# Designing a minibinder against a putative nitroreductase

The surface covered by the binder is a largely helical patch, mixing charged side chains with small and hydrophobic ones, on a putative NAD(P)H nitroreductase from Actinomycetota. The binder is a 63-residue miniprotein that meets it with two helices.

Target sequence: MTTIDAFTQLARGRRTSLVMESDRSVDHDIIDQLCELASWAPSHKRTWPWRFASFTGDGRSRLGTTMATDMADADFGDEAKRIKTQGKYLRAPAVVVVGCEPHPNEMLHLENRDAVAAAIQNLLLGATALGLASFWSTPALTRPPKVLELCGFSPDDRIVGVIYLGWPGGTCPVPERDPVEVVRIEQ

Starting design: NEELEERKKIYEKMLQQVYMLDDILEENKEKNSPESKILAKILEIIIVLLIKEIQKIEEELKQ

Folding the sequences together gives this model.
Amino acid sequence: MTTIDAFTQLARGRRTSLVMESDRSVDHDIIDQLCELASWAPSHKRTWPWRFASFTGDGRSRLGTTMATDMADADFGDEAKRIKTQGKYLRAPAVVVVGCEPHPNEMLHLENRDAVAAAIQNLLLGATALGLASFWSTPALTRPPKVLELCGFSPDDRIVGVIYLGWPGGTCPVPERDPVEVVRIEQ
Amino acid sequence: NEELEERKKIYEKMLQQVYMLDDILEENKEKNSPESKILAKILEIIIVLLIKEIQKIEEELKQ
């Protein structure tokens, strides 16, 4: 198998999934490896704007309680939505919160977010290569002050994603994708 | 308090299944239909009740 064939299989094989073995932990060395791999994403001006915080065991419950508190403080969602959010992080044995350093220039701020999204994709591909299931979710709040403090992030950072990781507990259907069209300009 | 721990496990499994159904509903193309909105609210109520029951069991187990 050529390198391009192996990468093609990996990229096409990555699936969004929460079907995981709930009782099988993900070793911290694996999480560290994935975050290190993520850090090889390109960033304009080498800002390296990504931040990672991992949560396992009871840390996942602490993340949930902290996010729900930030939601209440922000008057975001009703009580039922806050309780629902509080429990969501227990859906996987490991959760990685991914933050992004802001920039005062609007365009460079968007480029930092692009760099963090590229880092997350590297993380997801690495997880797939190790045989893990993964799910990239949107945070309830992007600037939750108590969650940012819990993560050890700057209070000005943004949360870009909450990544769920676990060993697969089942199979996922193979998706179909629309054809890609490339406009060619040769003159 | 083996009975409480076993009941907690049952509720945790139920919670896991209800979250999965909620995720499937959110991915449905018709997620904004009136029927989908009713179902989403029902799932939210069930999630809240299960979380509260699990919390009650956890408090009893600490005593």
């Amino acid at each position: 198998m050529t390198t391009i064939d192996a990468f093609t299989q990996l990229a096409r094989g990555r699936r969004t999934s929460l079907v995981m073995e709930s009782d099988r932990s993900v070793d911290h060395d694996i999480i560290d490896q994935l975050c290190e791999l993520a850090s090889w994403a390109p960033s304009h001006k080498r800002t390296w704007p990504w931040r990672f915080a991992s949560f396992t065991g009871d840390g996942r419950s602490r993340l949930g309680t902290t996010m729900a508190t930030d939601m209440a403080d922000a008057d975001f969602g009703d009580e039922a939505k806050r309780i629902k959010t509080q429990g969501k992080y227990l859906r996987a044995p490991a959760v990685v919160v991914v933050g992004c350093e802001p920039h005062p220039n609007e365009m460079l701020h968007l480029e930092n977010r692009d760099a963090v999204a590229a880092a997350i994709q590297n993380l997801l591909l690495g997880a797939t290569a190790l045989g893990l299931a993964s799910f990239w979710s949107t945070p309830a709040l992007t600037r939750p002050p108590k969650v940012l403090e819990l993560c050890g992030f700057s209070p000005d950072d943004r949360i870009v994603g909450v990544i769920y990781l676990g060993w697969p507990g089942g199979t996922c259907p193979v998706p179909e994708r629309d054809p890609v069209e490339v406009v060619r300009i040769e003159q | 308090n083996e009975e409480l721990e076993e009941r907690k496990k049952i509720y945790e499994k139920m919670l896991q299944q209800v979250y999965m159904l909620d995720d499937i509903l959110e991915e449905n193309k018709e997620k904004n239909s009136p029927e989908s909105k009713i179902l989403a609210k029902i799932l939210e109520i069930i999630i809240v009740l299960l979380i509260k029951e699990i919390q009650k069991i956890e408090e009893e187990l600490k005593q």

All structures and binding outcomes here are predictions from modeled complexes, not measurements. Each variant is compared with the running best, initially the starting design. Substitutions always refer to the binder.

## Around the target's Ile83 and Lys84

The first variant combines Ile51His and Lys52Val in helix 2, where Ile51 rests against the target's Ile83 and Lys52 grazes it. With both present, the binder's hold is predicted to loosen. No reliable pose emerges. Polar histidine may suit this hydrophobic contact poorly, though either substitution could be responsible.

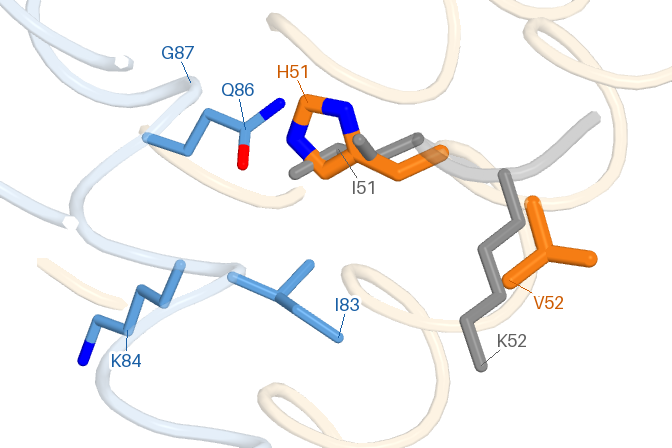
Ile51His and Lys52Val near the target's Ile83, Lys84, Gln86 and Gly87, with old side chains gray, new ones orange and target residues blue. Dashes in these pictures mark polar contacts in a single prediction; the text goes by what most predictions agree on, which may be fewer bonds.

Next come Tyr19Phe and Glu58Met. Tyr19, in helix 1, hydrogen-bonds to the target backbone at Lys84 and Lys88 and lies against Gly87, Lys88 and Arg91; Glu58, in helix 2, has no steady partner. Affinity is estimated to be close to that of the running best, and neither substitution is kept. Phe19 retains the packing without the hydrogen bonds, while Met58 reaches the target's Ile83 in a shifted pose. Gains and losses may cancel.

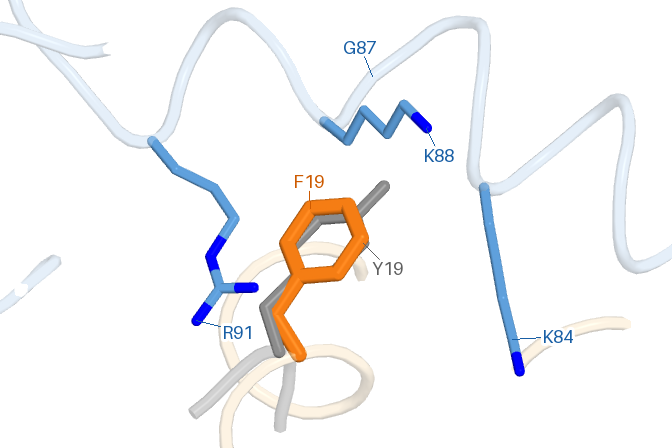
Tyr19Phe beside the target's Lys84, Gly87, Lys88 and Arg91.

## The charged face of helix 1

Lys13Arg alters a residue with no lasting target contact, and its companion Asp22Glu lengthens one that forms a salt bridge with the target's Lys84. In predicted binding, this variant is improved, and it becomes the running best. Glu22 keeps the bridge, and Arg13 adds one to the target's Asp23. The binder's Lys8 and Glu12 also pair with the target's Asp58 and Arg60, while the binder's Asp23 loses its bridge to Arg91. Broader charge pairing probably helps, but neither substitution can be credited alone.

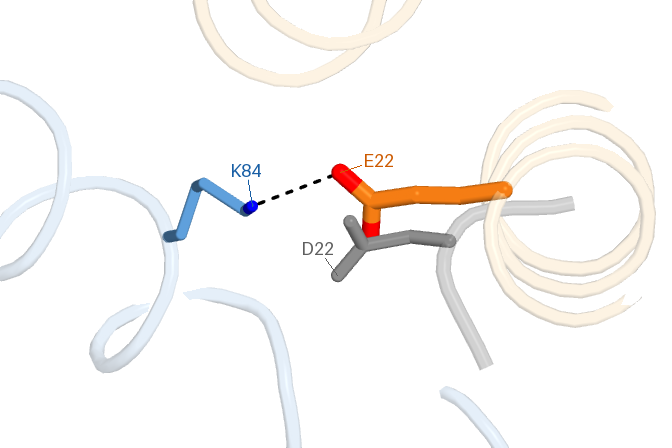
Asp22Glu beside the target's Lys84.

Asp23Lys comes with Ile47Val. The binder's Asp23 now only brushes the target's Arg91, and Ile47, in helix 2, leans on Lys84. The pair is a predicted loss for binding and is dropped. Lys23 meets the target's Val19, Val47 scarcely reaches Lys84, and the binder's Glu12 and Leu15 leave the target's Leu90. A positive charge near Arg91, thinner packing, or both could be at fault.

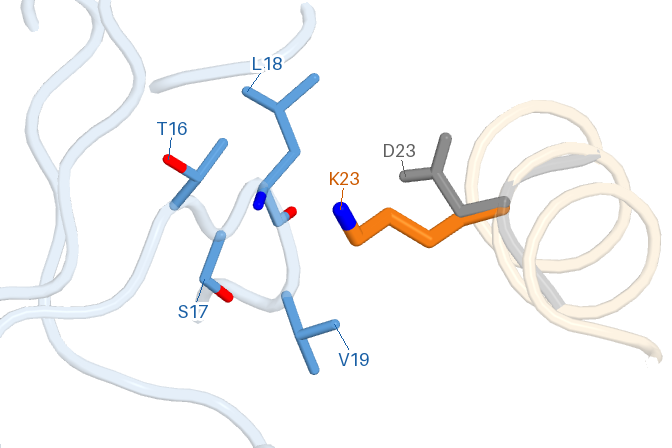
Asp23Lys near the target's Thr16, Ser17, Leu18 and Val19, with the old binder laid onto the new pose.

Lys9Phe and Glu58Asp follow. Lys9 skims the target's Asp23, while Glu58 now hydrogen-bonds to the target's Ser61, despite the like charge of the target's Asp58 nearby. Their expected effect is to reduce binding, so both are discarded. Phe9 lies against the target's Asp23, a poor partner for a nonpolar ring, and the shortened residue 58 loses its contacts. The binder's Glu12 also parts from Arg60. Either substitution may contribute.

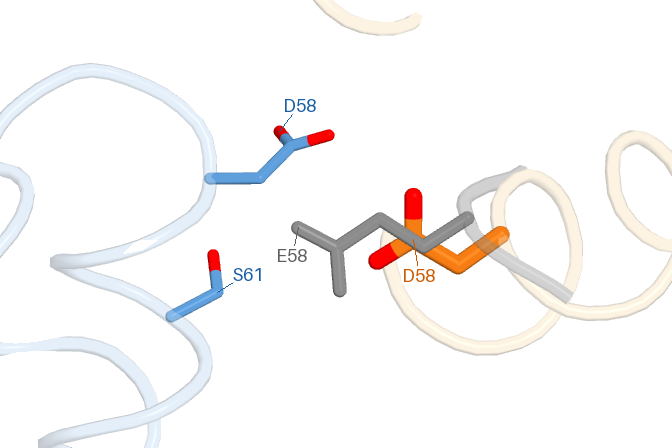
Glu58Asp near the target's Asp58 and Ser61.

## Nonpolar and polar contacts along both helices

Gln55Phe replaces a helix 2 residue that hydrogen-bonds to the target's Gln86. Here the prediction is that binding improves greatly, and Phe55 is carried forward. Its ring settles against the target's Ser61 and Gln86, and the binder's Asp23 regains its bridge to Arg91. Burying a broad nonpolar surface appears to be worth more than an exposed hydrogen bond, for which water competes.

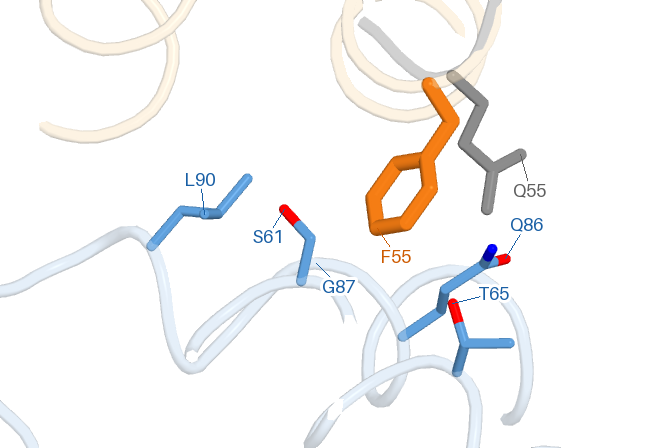
Gln55Phe among the target's Ser61, Thr65, Gln86, Gly87 and Leu90.

Met20Leu changes a helix 1 residue in only glancing contact with the target's Val19 and Arg91. With leucine there, the binder's hold is predicted to tighten, giving a new running best. Leu20 nestles against the target's loop residues Leu18 and Val19, and the binder's Gln16 gains a hydrogen bond to the backbone of Leu90. The branched, less flexible side chain probably fits this hydrophobic loop more snugly.

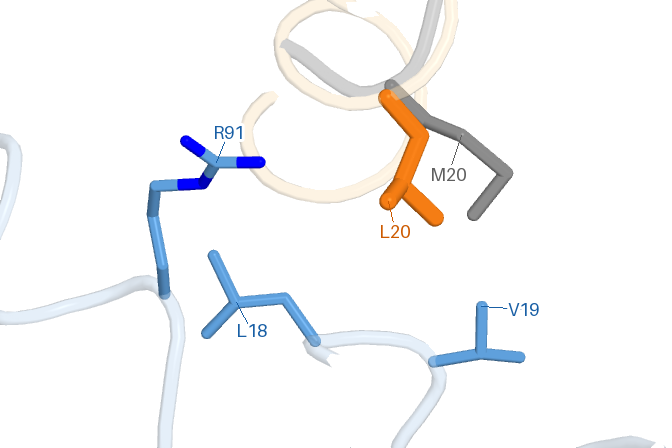
Met20Leu beside the target's Leu18, Val19 and Arg91.

Arg13Lys is paired with Val48Ile. Arg13 bridges to the target's Asp23, and Val48, in helix 2, touches Ile83. Estimated affinity stays near that of the running best, which stands. Lys13 preserves the bridge and adds the target's Ser22, while Ile48 extends to Ala80. Both substitutions conserve the chemistry, which may be why little changes.

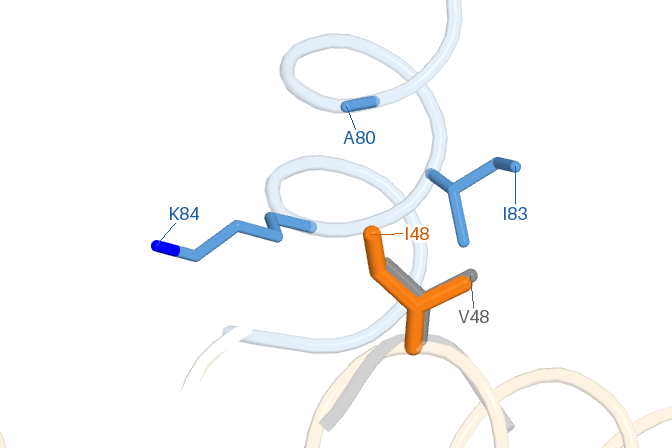
Val48Ile beside the target's Ala80, Ile83 and Lys84.

Phe55Asn exchanges the ring lying against the target's Ser61 and Gln86 for a small amide. Modeled binding is severely impaired, so Phe55 stays. Asn55 hydrogen-bonds to Gln86, as the original glutamine did, again suggesting that this bond cannot replace nonpolar bulk.

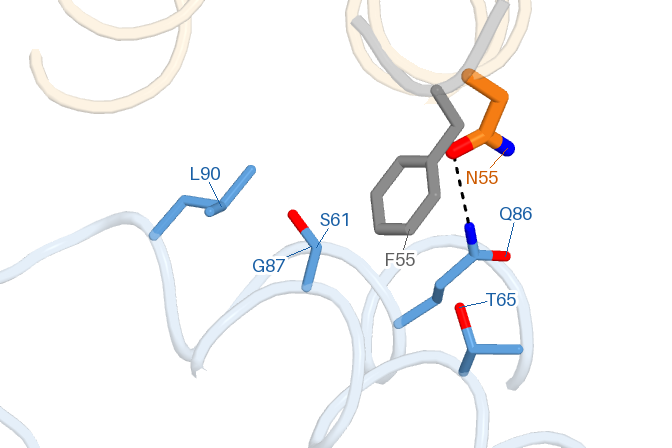
Phe55Asn among the target's Ser61, Thr65, Gln86, Gly87 and Leu90.

Tyr19Phe returns, now with Ile51Val. Tyr19 hydrogen-bonds to the target backbone at Lys84 and contacts Lys88 and Arg91; Ile51 touches Ile83, Lys84 and Gly87. The combination is a predicted gain for binding, and both are kept. Phe19 maintains the packing, Val51 trades Lys84 for Gln86, and the binder's Gln16 gains a hydrogen bond to the target's Ser22. Two slightly smaller side chains may let the helices seat better, although neither is tested alone.

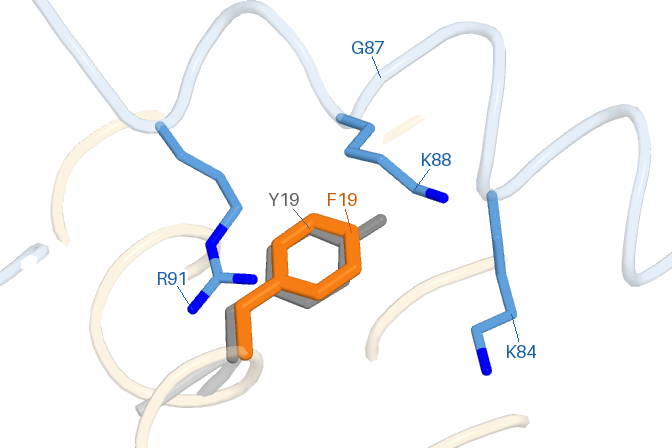
Tyr19Phe beside the target's Lys84, Gly87, Lys88 and Arg91.

Phe55Leu puts an aliphatic side chain in place of the ring against the target's Ser61 and Gln86. In the model, this essentially leaves binding as it was, and Phe55 is retained. Leu55 contacts the target's Thr65 and Gln86. The position seems to need hydrophobic bulk, aromatic or not.

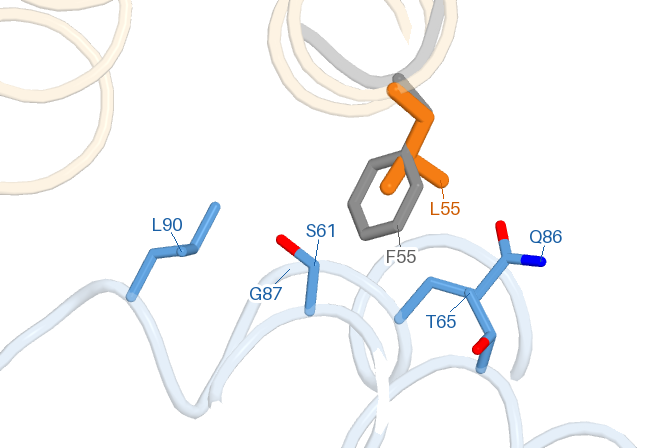
Phe55Leu among the target's Ser61, Thr65, Gln86, Gly87 and Leu90.

## The rim of the interface and the target's Leu90

Glu58Met, now alone, removes both the hydrogen bond to the target's Ser61 and the like charge near its Asp58. The computed consequence is that binding worsens sharply, and the variant is dropped. It has no dependable pose. The hydrogen bond may outweigh the repulsion; when methionine was tolerated earlier, alongside Tyr19Phe, Glu58 had no such bond to lose.

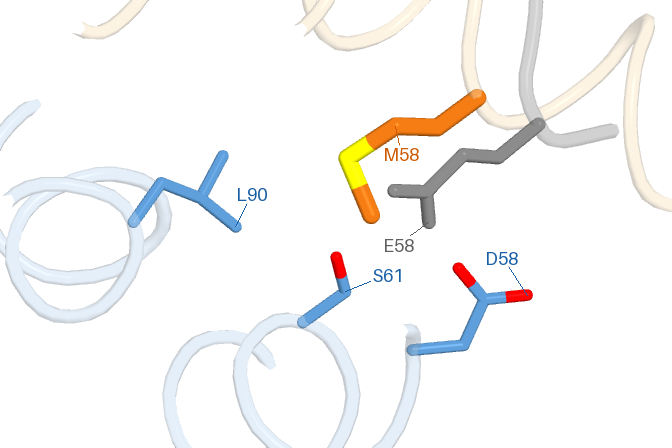
Glu58Met near the target's Asp58, Ser61 and Leu90, with the variant laid onto the earlier design's pose.

Glu44Asp shortens a helix 2 residue that both lies along the target's Lys84 and forms a salt bridge with it. With aspartate present, the binder's grip is expected to hold, and the running best stands. Asp44 loses the packing but keeps the bridge, so charge probably matters more than length.

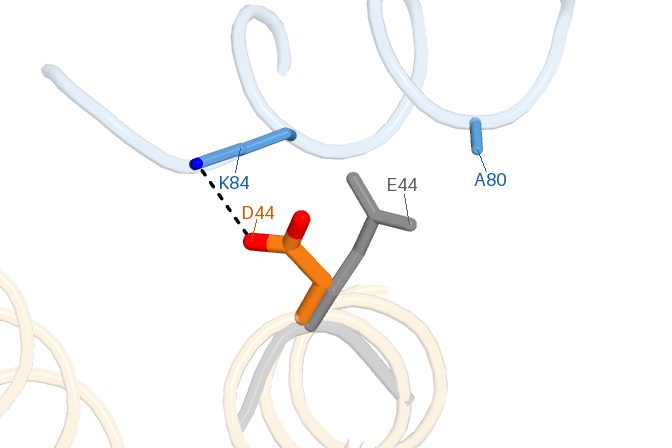
Glu44Asp near the target's Ala80 and Lys84.

Leu15Phe enlarges a helix 1 residue that sits against the target's Leu90. Affinity is estimated to be far lower than that of the running best, so Leu15 remains. The complex cannot be modeled with confidence. A rigid ring may simply be too large for this space.

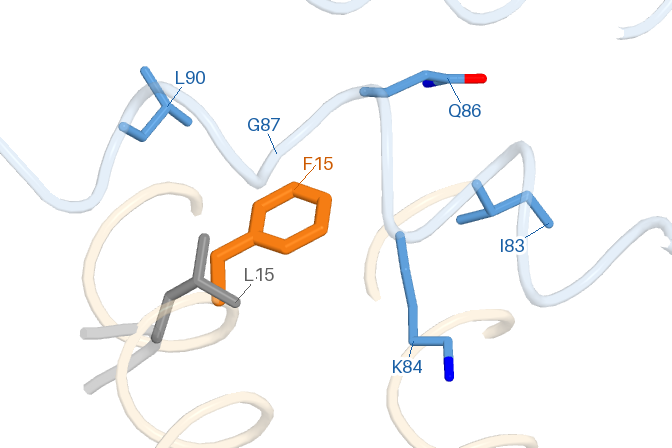
Leu15Phe near the target's Ile83, Lys84, Gln86, Gly87 and Leu90.

Glu58Tyr replaces the carboxylate that bonds to the target's Ser61 with an aromatic side chain. Predicted binding is badly impaired, and Glu58 is kept. Again no trustworthy pose is found. Together with the aspartate and methionine variants, this suggests that the present pose needs both glutamate's reach and its hydrogen-bonding group.

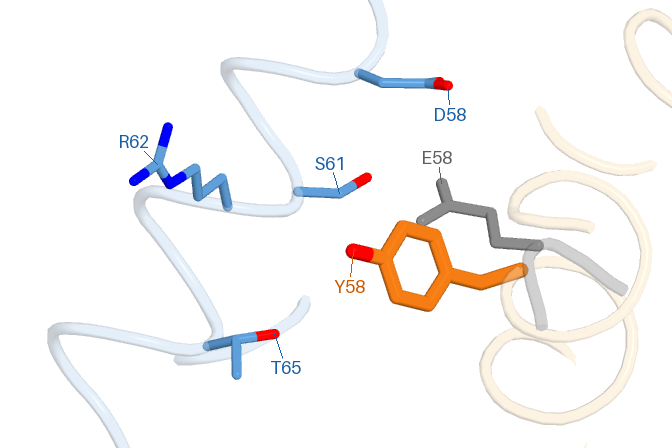
Glu58Tyr near the target's Asp58, Ser61, Arg62 and Thr65, with the variant laid onto the earlier design's pose.

Arg13Lys, now by itself, alters the partner of the target's Asp23. It is predicted to be binding-neutral, and Arg13 stays. Lys13 makes the same salt bridge and also touches the target's Ser22, so either positive side chain appears to serve.

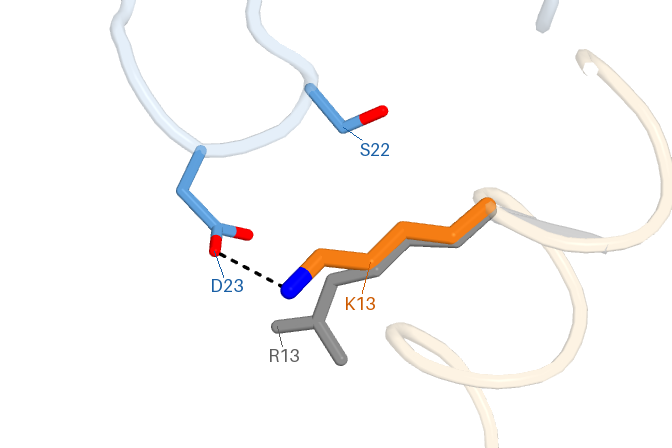
Arg13Lys beside the target's Ser22 and Asp23.

Glu60Lys reverses the charge of a helix 2 residue with no stable target contact. Binding is expected to stay as it was, and the substitution is not adopted. Lys60 finds no partner either, which likely explains the indifference.

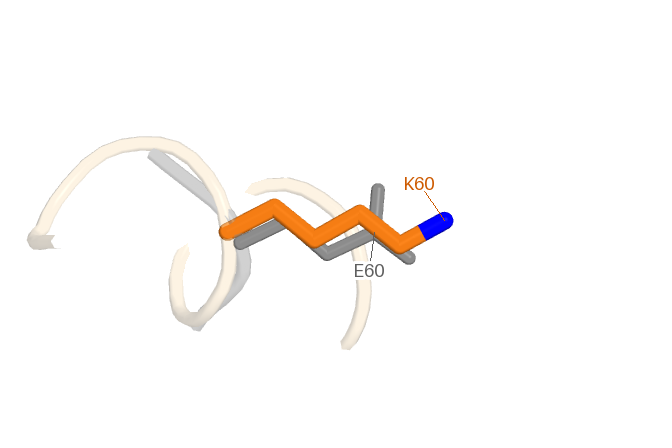
Glu60Lys, with no target residue close enough to be drawn.

## What the target wants from a binder

The best design overall carries Lys13Arg, Tyr19Phe, Met20Leu, Asp22Glu, Ile51Val and Gln55Phe. It has a confidently modeled interface and is predicted to bind far better than the starting design.

Final design: NEELEERKKIYERMLQQVFLLEDILEENKEKNSPESKILAKILEIIIVLLVKEIFKIEEELKQ

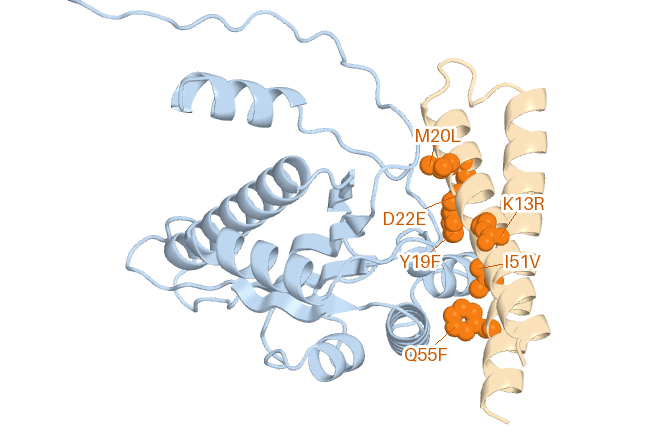
The final complex, with the target pale blue, the binder pale orange and side chains that differ from the start as orange spheres.

The predictions favor a hydrophobic center of carefully sized side chains. Binder position 55 wants phenylalanine or leucine against the target's Gln86, position 20 leucine against Leu18 and Val19, and position 15 leucine against Leu90. The binder's Phe19 covers the target's Lys88 and Arg91, while aliphatic residues at 47, 48 and 51 cover Ile83 and its neighbors.

Around this center, the models favor complementary charges: acids at binder positions 22 and 44 for the target's Lys84, at 23 for Arg91 and at 12 for Arg60, with bases at 8 for the target's Asp58 and at 13 for its Asp23. The binder's Gln16 and Glu58 add hydrogen bonds, the latter to Ser61.

The predictions argue against polar amides at binder position 55, phenylalanine at 15, and replacing Glu58 once it engages Ser61. Histidine at 51 with valine at 52, lysine at 23 with valine at 47, and phenylalanine at 9 with aspartate at 58 are also disfavored, though only as pairs.